# A minibinder interface on Photodesmus chorismate mutase

A tyrosine set in a loop stands out from an otherwise largely helical site on chorismate mutase from Photodesmus. A 92-residue minibinder faces this site with a four-stranded sheet. The structures and all effects on binding described here come from computation rather than experiment.

Target sequence: MSVELNRLRDQIDVIDQQILYLLSKRFFLVKKIKAVKNRYGLSIYAPEREAMVLTSCCAEAKRLGIPIQLVRDILSRIMSESYMMK

Starting binder sequence: SMSLKELREKLKSLKTFEEKKAEAEKFLEELKKEGVIESYVVNRFGENGKHIRIIAYGKENAPFEKGPLVEVHKAPDPDTGLYIFFIVLKNV

Predicted starting complex, target first:
Amino acid sequence: MSVELNRLRDQIDVIDQQILYLLSKRFFLVKKIKAVKNRYGLSIYAPEREAMVLTSCCAEAKRLGIPIQLVRDILSRIMSESYMMK
Amino acid sequence: SMSLKELREKLKSLKTFEEKKAEAEKFLEELKKEGVIESYVVNRFGENGKHIRIIAYGKENAPFEKGPLVEVHKAPDPDTGLYIFFIVLKNV
């Protein structure tokens, strides 16, 4: 009983670590993008790009069976954090 | 329609992000009840989080007006047939 539960929890723990790793990589790339934008005098705020990201990811979430509002919440929160960081 | 400028002034008078978020959500829930929008997200925005950003999915004609301290950007969402509104309430 507890062995099966612990095995599933171990798998969740691995997934959670992968999520953290990917989020870290995403923030690193955002910092690089900001540096490029600053070098070329481009605006950091890019709602057109955000709209494309939201649309694409929500379409994929539909295919994967992920609740759409959850994806909107998560990506919006990640983008908010990205705009706040240096 | 209730203006984003009026919402911004209300938020400016509040102390914490949680209070500002709750007040913005009251406004947005009324629009949702009226069928103007279907969903929304409210977050901190800008350097040091001094702005509030609303992302809302709604009708093309949703009455979101720009102003000197209120940015509004509208983009179509082909998957839903709605529009995505990116609203920034500055310095709140």
């Amino acid at each position: 009983m507890s062995v099966e539960l612990n095995r599933l929890r171990d798998q969740i723990d691995v997934i959670d670590q992968q999520i953290l790793y990917l989020l870290s990589k995403r923030f690193f790339l955002v910092k690089k993008i900001k540096a490029v934008k600053n070098r070329y005098g481009l605006s950091i705020y890019a709602p057109e790009r955000e709209a494309m990201v939201l649309t694409s990811c929500c379409a994929e979430a539909k295919r994967l069976g992920i609740p759409i509002q959850l994806v909107r919440d998560i990506l919006s929160r990640i983008m908010s954090e990205s705009y706040m960081m240096k | 329609s209730m203006s984003l400028k009026e919402l911004r002034e209300k938020l400016k008078s509040l102390k914490t992000f949680e209070e500002k978020k709750a007040e913005a959500e009251k406004f947005l829930e009324e629009l949702k009840k009226e069928g103007v929008i279907e969903s929304y997200v409210v977050n901190r925005f800008g350097e040091n989080g001094k702005h509030i950003r609303i992302i809302a999915y709604g009708k093309e004609n949703a009455p979101f007006e720009k102003g000197p301290l209120v940015e509004v950007h509208k983009a179509p969402d082909p998957d839903t047939g709605l529009y995505i509104f990116f609203i920034v309430l500055k310095n709140v």

Each design is made from, and compared with, the best one so far, called the template. Both chains begin with an aromatic residue at position 45: the loop tyrosine is the target's Tyr45, whereas Phe45 belongs to the binder.

## The sheet against the target helices

N43Q, in the binder's first strand, is predicted to be deleterious. Asn43 lies against the target's Arg77 and Ser80. Glutamine keeps the Ser80 contact and hydrogen bonds to the backbone of target Ser76, but leaves Arg77, and the binder's Val41, Ile55 and Asp77 also lose contacts. The extra methylene may shift the way the sheet sits, and the starting design remains the template.

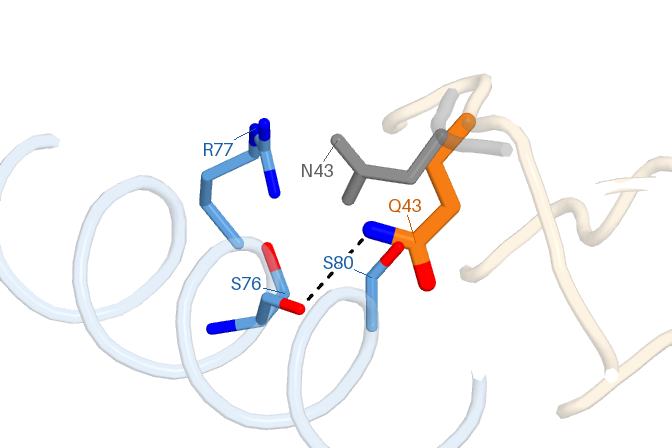
N43Q beside target Ser76, Arg77 and Ser80, with the old side chain in gray, the new one in orange and target residues in blue. In every panel, a dashed line is a polar contact in that particular model; some don't hold up in repeat predictions, and the text doesn't count them.

A75F, in the third strand, is predicted to be beneficial. Alanine only grazes the target's Ala51, whereas the phenylalanine ring rests on Pro47, Glu48 and Ala51. The proline ring, the glutamate methylenes and the alanine methyl offer a nonpolar surface, and covering it probably accounts for the gain. Phe75 enters the template.

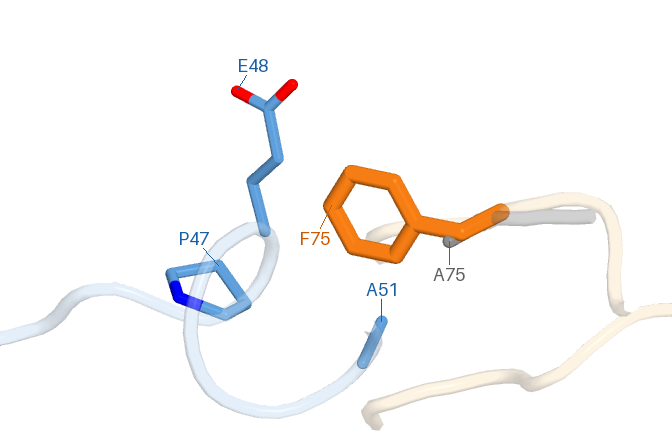
A75F with the target's Pro47, Glu48 and Ala51.

With Y57W in the second strand, the design is expected to be a stronger binder. Both rings lie against target Arg72, although the indole offers a broader face to the arginine side chain. Elsewhere, binder Ser39 gains a hydrogen bond to target Gln69, while binder Asp77 loses its bond to target Thr55. Better packing on the arginine is a plausible explanation, and Trp57 is carried forward.

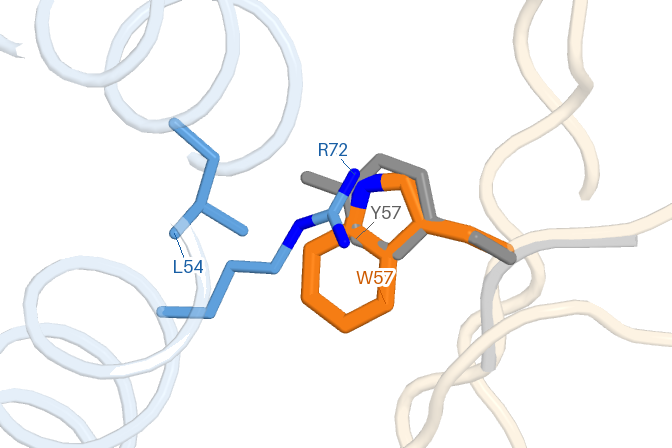
Y57W next to Leu54 and Arg72 of the target.

The loop substitution E47D is predicted to be neutral. Glu47 reaches the target's Lys86, but aspartate, with the same charge on a shorter side chain, makes no lasting contact. This peripheral interaction appears to contribute little, and the template keeps its glutamate.

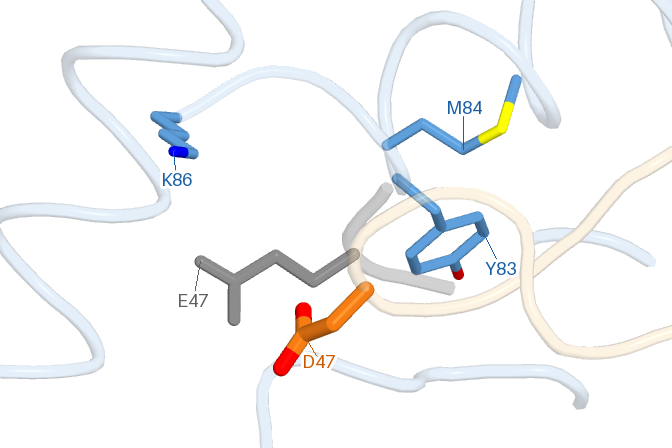
E47D near the target's Tyr83, Met84 and Lys86.

F86G, in the fourth strand, is expected to give a weaker binder. Phe86 spans the target's Pro47, Glu50, Ala51 and Leu54, while glycine has only a marginal contact with Tyr45. Binder Trp57 now reaches target Leu54, but this apparently cannot compensate for the missing ring. Glycine may also make the strand less stable. Phe86 stays.

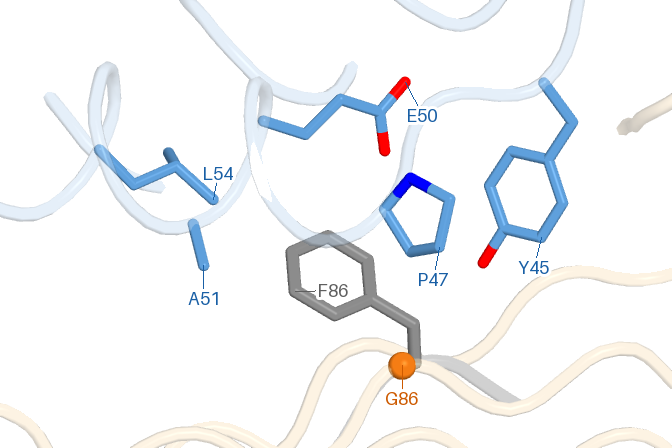
F86G with target residues Tyr45, Pro47, Glu50, Ala51 and Leu54.

Together, Y40L in the first strand and W57V in the second are predicted to be strongly deleterious. In the template, Tyr40 only brushes target Gln69 and Trp57 leans on target Arg72. The new design cannot be placed reliably on the target, so its contacts cannot be interpreted. Loss of the indole could matter, as could a role for Tyr40 in the binder's own fold. The effects are not separated, and neither substitution is kept.

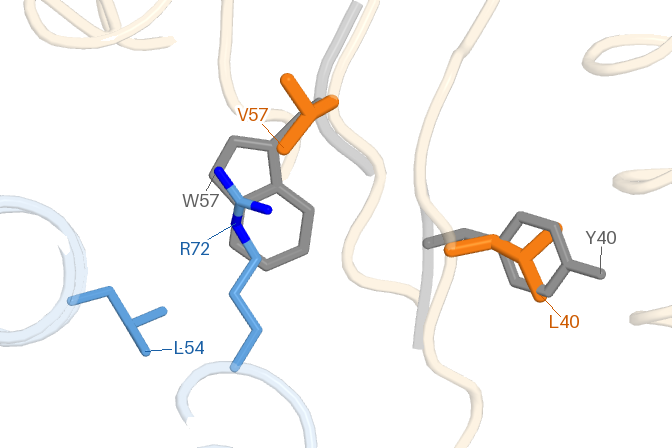
W57V and Y40L, shown with the target's Leu54 and Arg72.

## Around the target's Tyr45 and Tyr83

F45W, in the first strand, is predicted to be neutral. The binder's Phe45 contacts the target's Tyr45 and Tyr83. Tryptophan preserves these contacts and extends to target Met79 and Ser80, while binder Arg53 gains a hydrogen bond to target Tyr45. The site thus accommodates a larger ring, although the contacts do not explain why it brings no advantage. The template is unchanged.

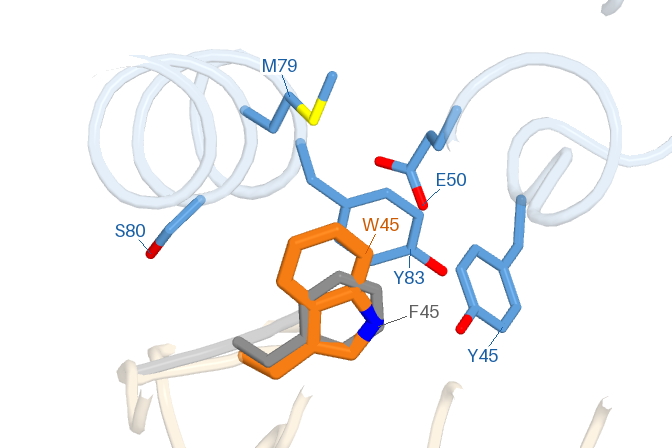
F45W among target residues Tyr45, Glu50, Met79, Ser80 and Tyr83.

A design combining Y40E and R44V, both in the first strand, is expected to be a much weaker binder. Position 40 stays at the margin of target Gln69. Arg44 makes a backbone hydrogen bond to target Ser80 and lies along Met84, whereas valine only skims Arg77 and Met84. Neighboring contacts rearrange: binder Asn43 moves its hydrogen bond from target Ser76 to Ser80, and binder Phe45 trades target Tyr45 for Met84. The strand seems to be seated differently, but either substitution could be responsible, and both are discarded.

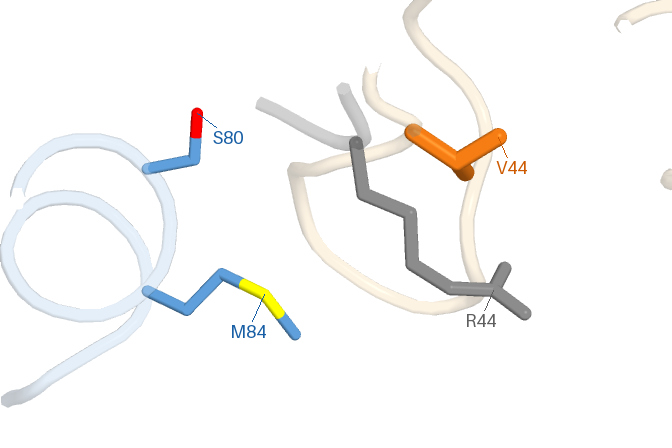
R44V opposite Ser80 and Met84 of the target.

F45A is predicted to be strongly deleterious. The methyl group reaches neither of the target tyrosines that the phenyl ring contacts, and scarcely meets Met84. The binder also loses the hydrogen bond from Asn43 to target Ser76 and the distant salt bridge from Asp79 to target Lys62. The phenyl ring, which is retained, probably helps to position the sheet as well as burying surface.

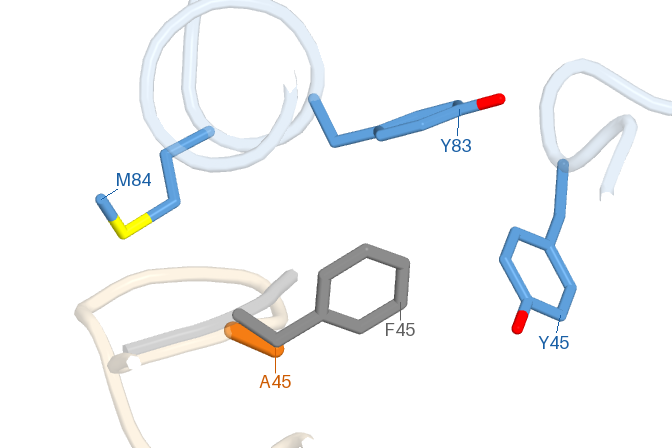
F45A with the target's Tyr45, Tyr83 and Met84.

A much weaker binder is expected from R53N, in the second strand. Arg53 forms a salt bridge with target Glu50, whereas the short, uncharged asparagine makes only a glancing contact with target Tyr45. Binder Asn43 also comes away from target Arg77. Loss of the charge pair is the likeliest contributor, and Arg53 stays in the template.

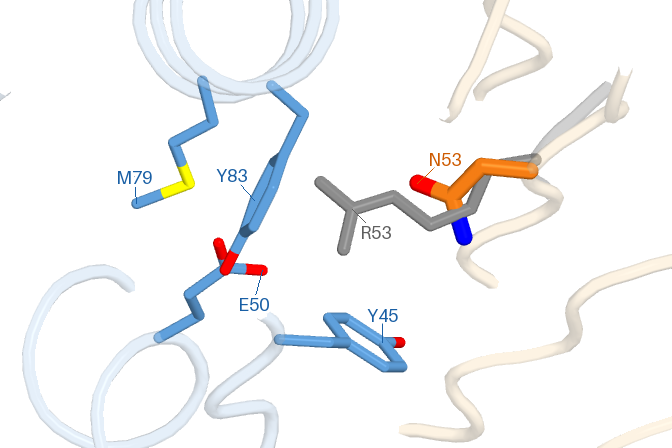
R53N near target Tyr45, Glu50, Met79 and Tyr83.

F45Y is predicted to be deleterious by a large margin. The binder's new tyrosine contacts the target's Tyr45 and Tyr83, just as phenylalanine does. Elsewhere, binder His73 gains a contact with target Tyr45, and binder Asp79 loses its salt bridge to target Lys62. These changes do not readily explain so large an effect. One possibility is that the added hydroxyl is shielded from water without finding a hydrogen bond partner. The substitution is not adopted.

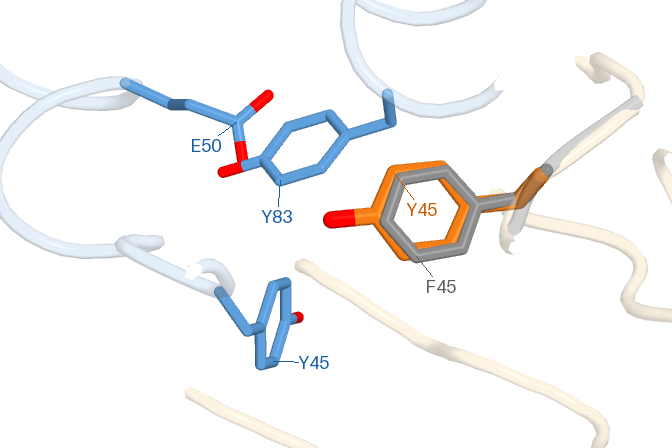
The binder's F45Y substitution beside the target's Tyr45, Glu50 and Tyr83.

With R53G, the design is expected to be a weaker binder. The salt bridge to target Glu50 disappears, and glycine makes no persistent contact in its place. Binder Asp79 also parts from target Ala59 and Lys62. However, binder Glu47 gains a backbone-to-backbone hydrogen bond with target Tyr83, and binder His73 reaches target Tyr45, which may be why glycine costs less than asparagine. The template keeps arginine.

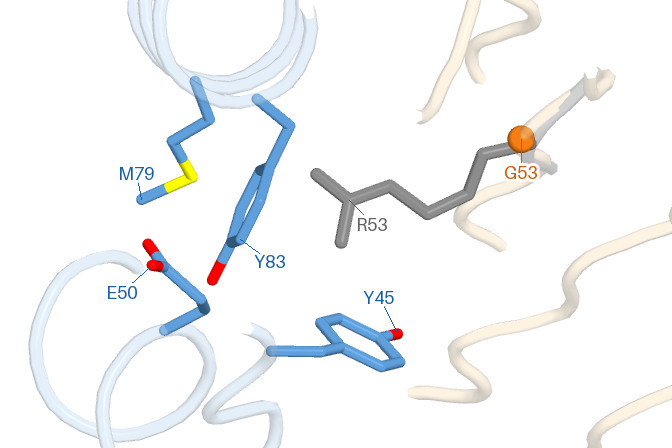
R53G with Tyr45, Glu50, Met79 and Tyr83 of the target.

H73M, in the third strand, is predicted to be neutral. Histidine and methionine both sit against target Pro47, suggesting that this contact does not depend on the imidazole. New contacts from binder Trp57 to target Leu54 and from binder Asp77 to target Thr55 bring no clear net gain, so His73 remains.

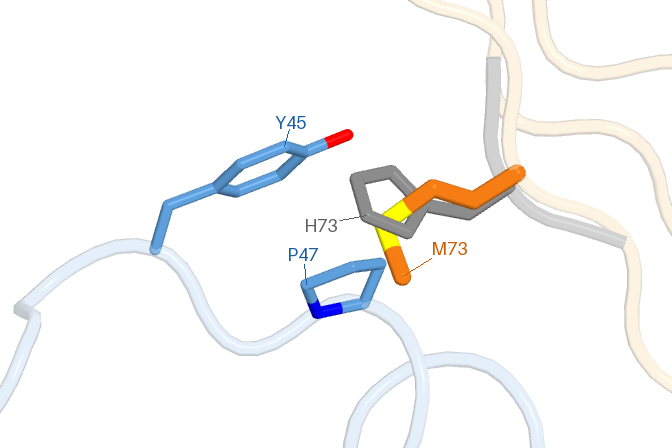
H73M alongside the target's Tyr45 and Pro47.

## The first strand and the margins of the sheet

The combination of V41T in the first strand and D79N in a loop is predicted to be beneficial. Val41 rests against target Asp73 and Ser76; threonine, similar in shape, stays against Ser76 and adds a hydrogen bond to it. Asn79 keeps the aspartate's contact with target Ala59, but exchanges the Lys62 salt bridge for a hydrogen bond to the backbone of Thr55. In addition, binder Glu38 forms a salt bridge with target Arg72, and binder Trp57 reaches target Leu54. The new polar interactions may underlie the gain, though it cannot be assigned to either substitution alone. Both enter the template.

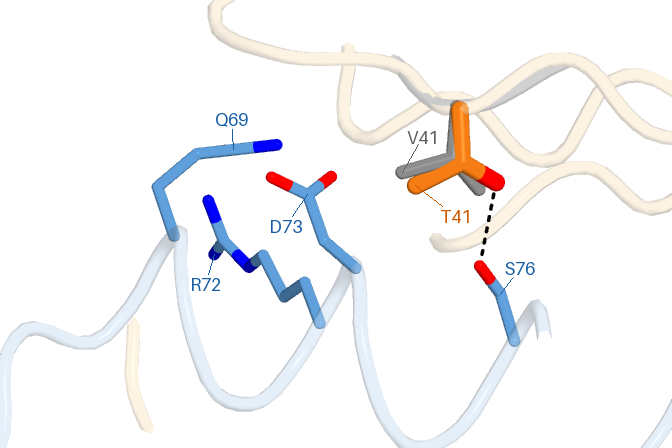
V41T facing target residues Gln69, Arg72, Asp73 and Ser76.

On this template, F45V is expected to yield a weaker binder. Valine keeps the contact with target Tyr83 and adds Ser80, but no longer reaches Tyr45. The adjacent binder Arg44 loses its hold on target Ser80 and Met84, and binder Ile84 leaves target Ala51. Nonpolar character alone seems insufficient without the reach of a ring, and Phe45 is kept.

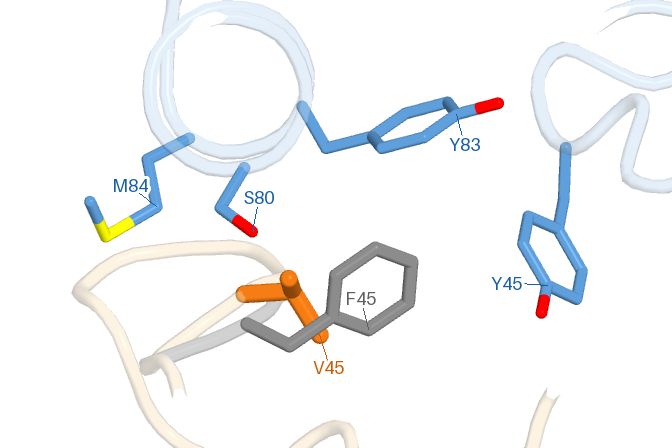
F45V with the target's Tyr45, Ser80, Tyr83 and Met84.

N43R is predicted to be deleterious. In the current template, Asn43 hydrogen bonds to target Ser76 and contacts Arg77 and Ser80. Arginine does the same, while adding a salt bridge to target Asp73 and a hydrogen bond to its backbone. Yet binder Tyr40 loses its backbone hydrogen bond to target Gln69, and binder Thr41 its bond to target Ser76. As with glutamine, a longer side chain seems to gain contacts at its neighbors' expense. Asn43 stays.

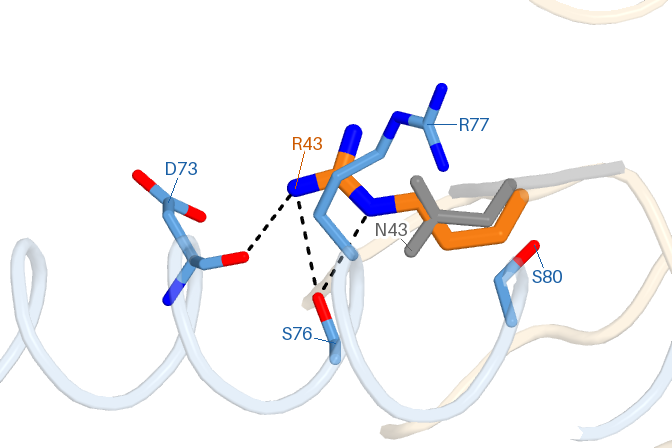
N43R beside Asp73, Ser76, Arg77 and Ser80 of the target.

Pairing the reversion T41V with E71R, in the third strand, is expected to give a weaker binder. Valine returns to target Asp73 and Ser76 but cannot make the threonine's hydrogen bond. Glu71 lies against target Tyr45, which arginine hardly reaches. The binder's Trp57 and Ile84 also lose their respective contacts with target Leu54 and Ala51. The result is consistent with a useful hydroxyl at position 41, but E71R could equally be responsible. Neither change is carried forward.

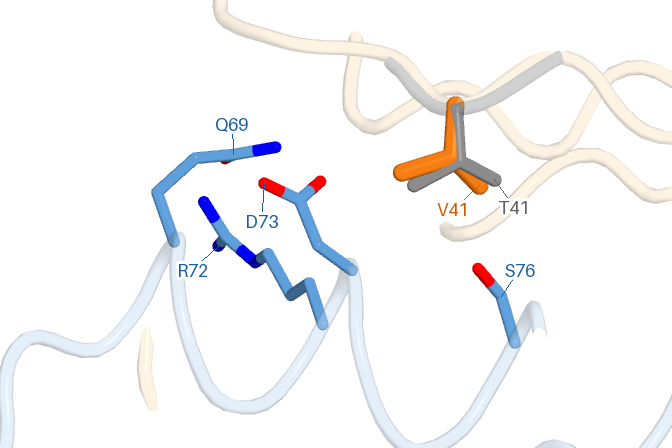
T41V with target Gln69, Arg72, Asp73 and Ser76.

D77L and P78G, where the third strand runs into a loop, are together predicted to be deleterious. Leucine, like aspartate, makes only slight contact with target Thr55. Pro78 rests on that threonine, while glycine has no stable contact. Binder Asn79 also loses its interactions with target Thr55 and Ala59, and binder Trp57 leaves target Leu54. Exchanging a rigid proline for glycine may loosen the loop, although the leucine's share is unknown. The template is retained.

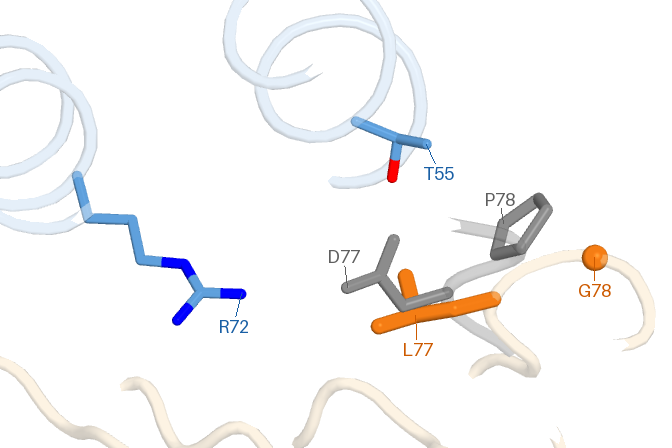
D77L and P78G, shown with the target's Thr55 and Arg72.

F45W, now made on the template containing Thr41 and Asn79, is again predicted to be neutral. The indole keeps the phenyl ring's contacts with target Tyr45 and Tyr83 and adds Met79 and Ser80. Agreement between the two backgrounds suggests that these rings serve about equally well here, and Phe45 remains.

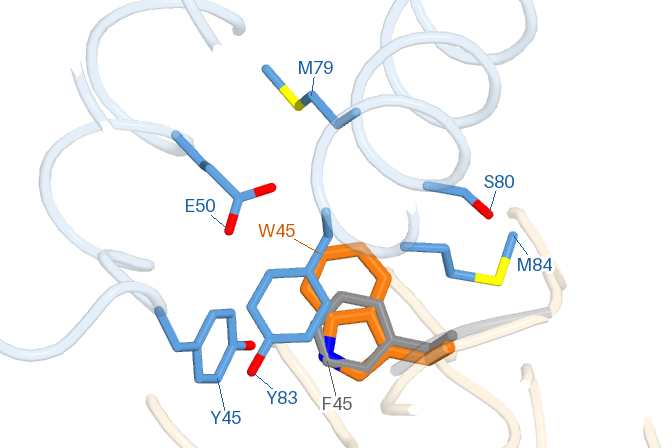
F45W amid the target's Tyr45, Glu50, Met79, Ser80, Tyr83 and Met84.

## The interface as a whole

The best design carries V41T, Y57W, A75F and D79N. It is expected to be a much stronger binder than the starting design, and its interface is modelled with confidence.

Final binder sequence: SMSLKELREKLKSLKTFEEKKAEAEKFLEELKKEGVIESYTVNRFGENGKHIRIIAWGKENAPFEKGPLVEVHKFPDPNTGLYIFFIVLKNV

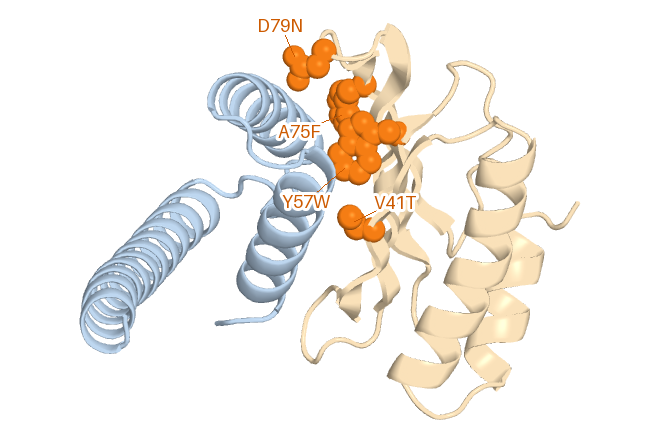
The final complex, with the target in pale blue, the binder in pale orange and the side chains that differ from the start as orange spheres.

The predictions favor a sheet that presents large, mostly nonpolar rings to this target. Phenylalanines at binder positions 75 and 86 cover the target surface around Pro47 and Ala51, and tryptophan at 57 lies against Leu54 and Arg72. Binder position 45 does best with phenylalanine or tryptophan against the target's Tyr45 and Tyr83. Valine is disfavored there, and alanine and tyrosine strongly so.

Among the polar positions, the predictions favor arginine at binder position 53, paired with target Glu50, and asparagine rather than the longer glutamine or arginine at 43. The binder's Thr41 and Asn79, which hydrogen bond to target Ser76 and the Thr55 backbone, are favored as a pair. Its Tyr40, Arg44, Glu71, Asp77 and Pro78 are reasonable to preserve, although the evidence comes only from double substitutions, whereas positions 47 and 73 tolerate the replacements tried.

The changes to avoid, on these predictions, are stripping away the interface rings, removing the positive charge opposite target Glu50, and lengthening a side chain when its new contacts displace those of its neighbors.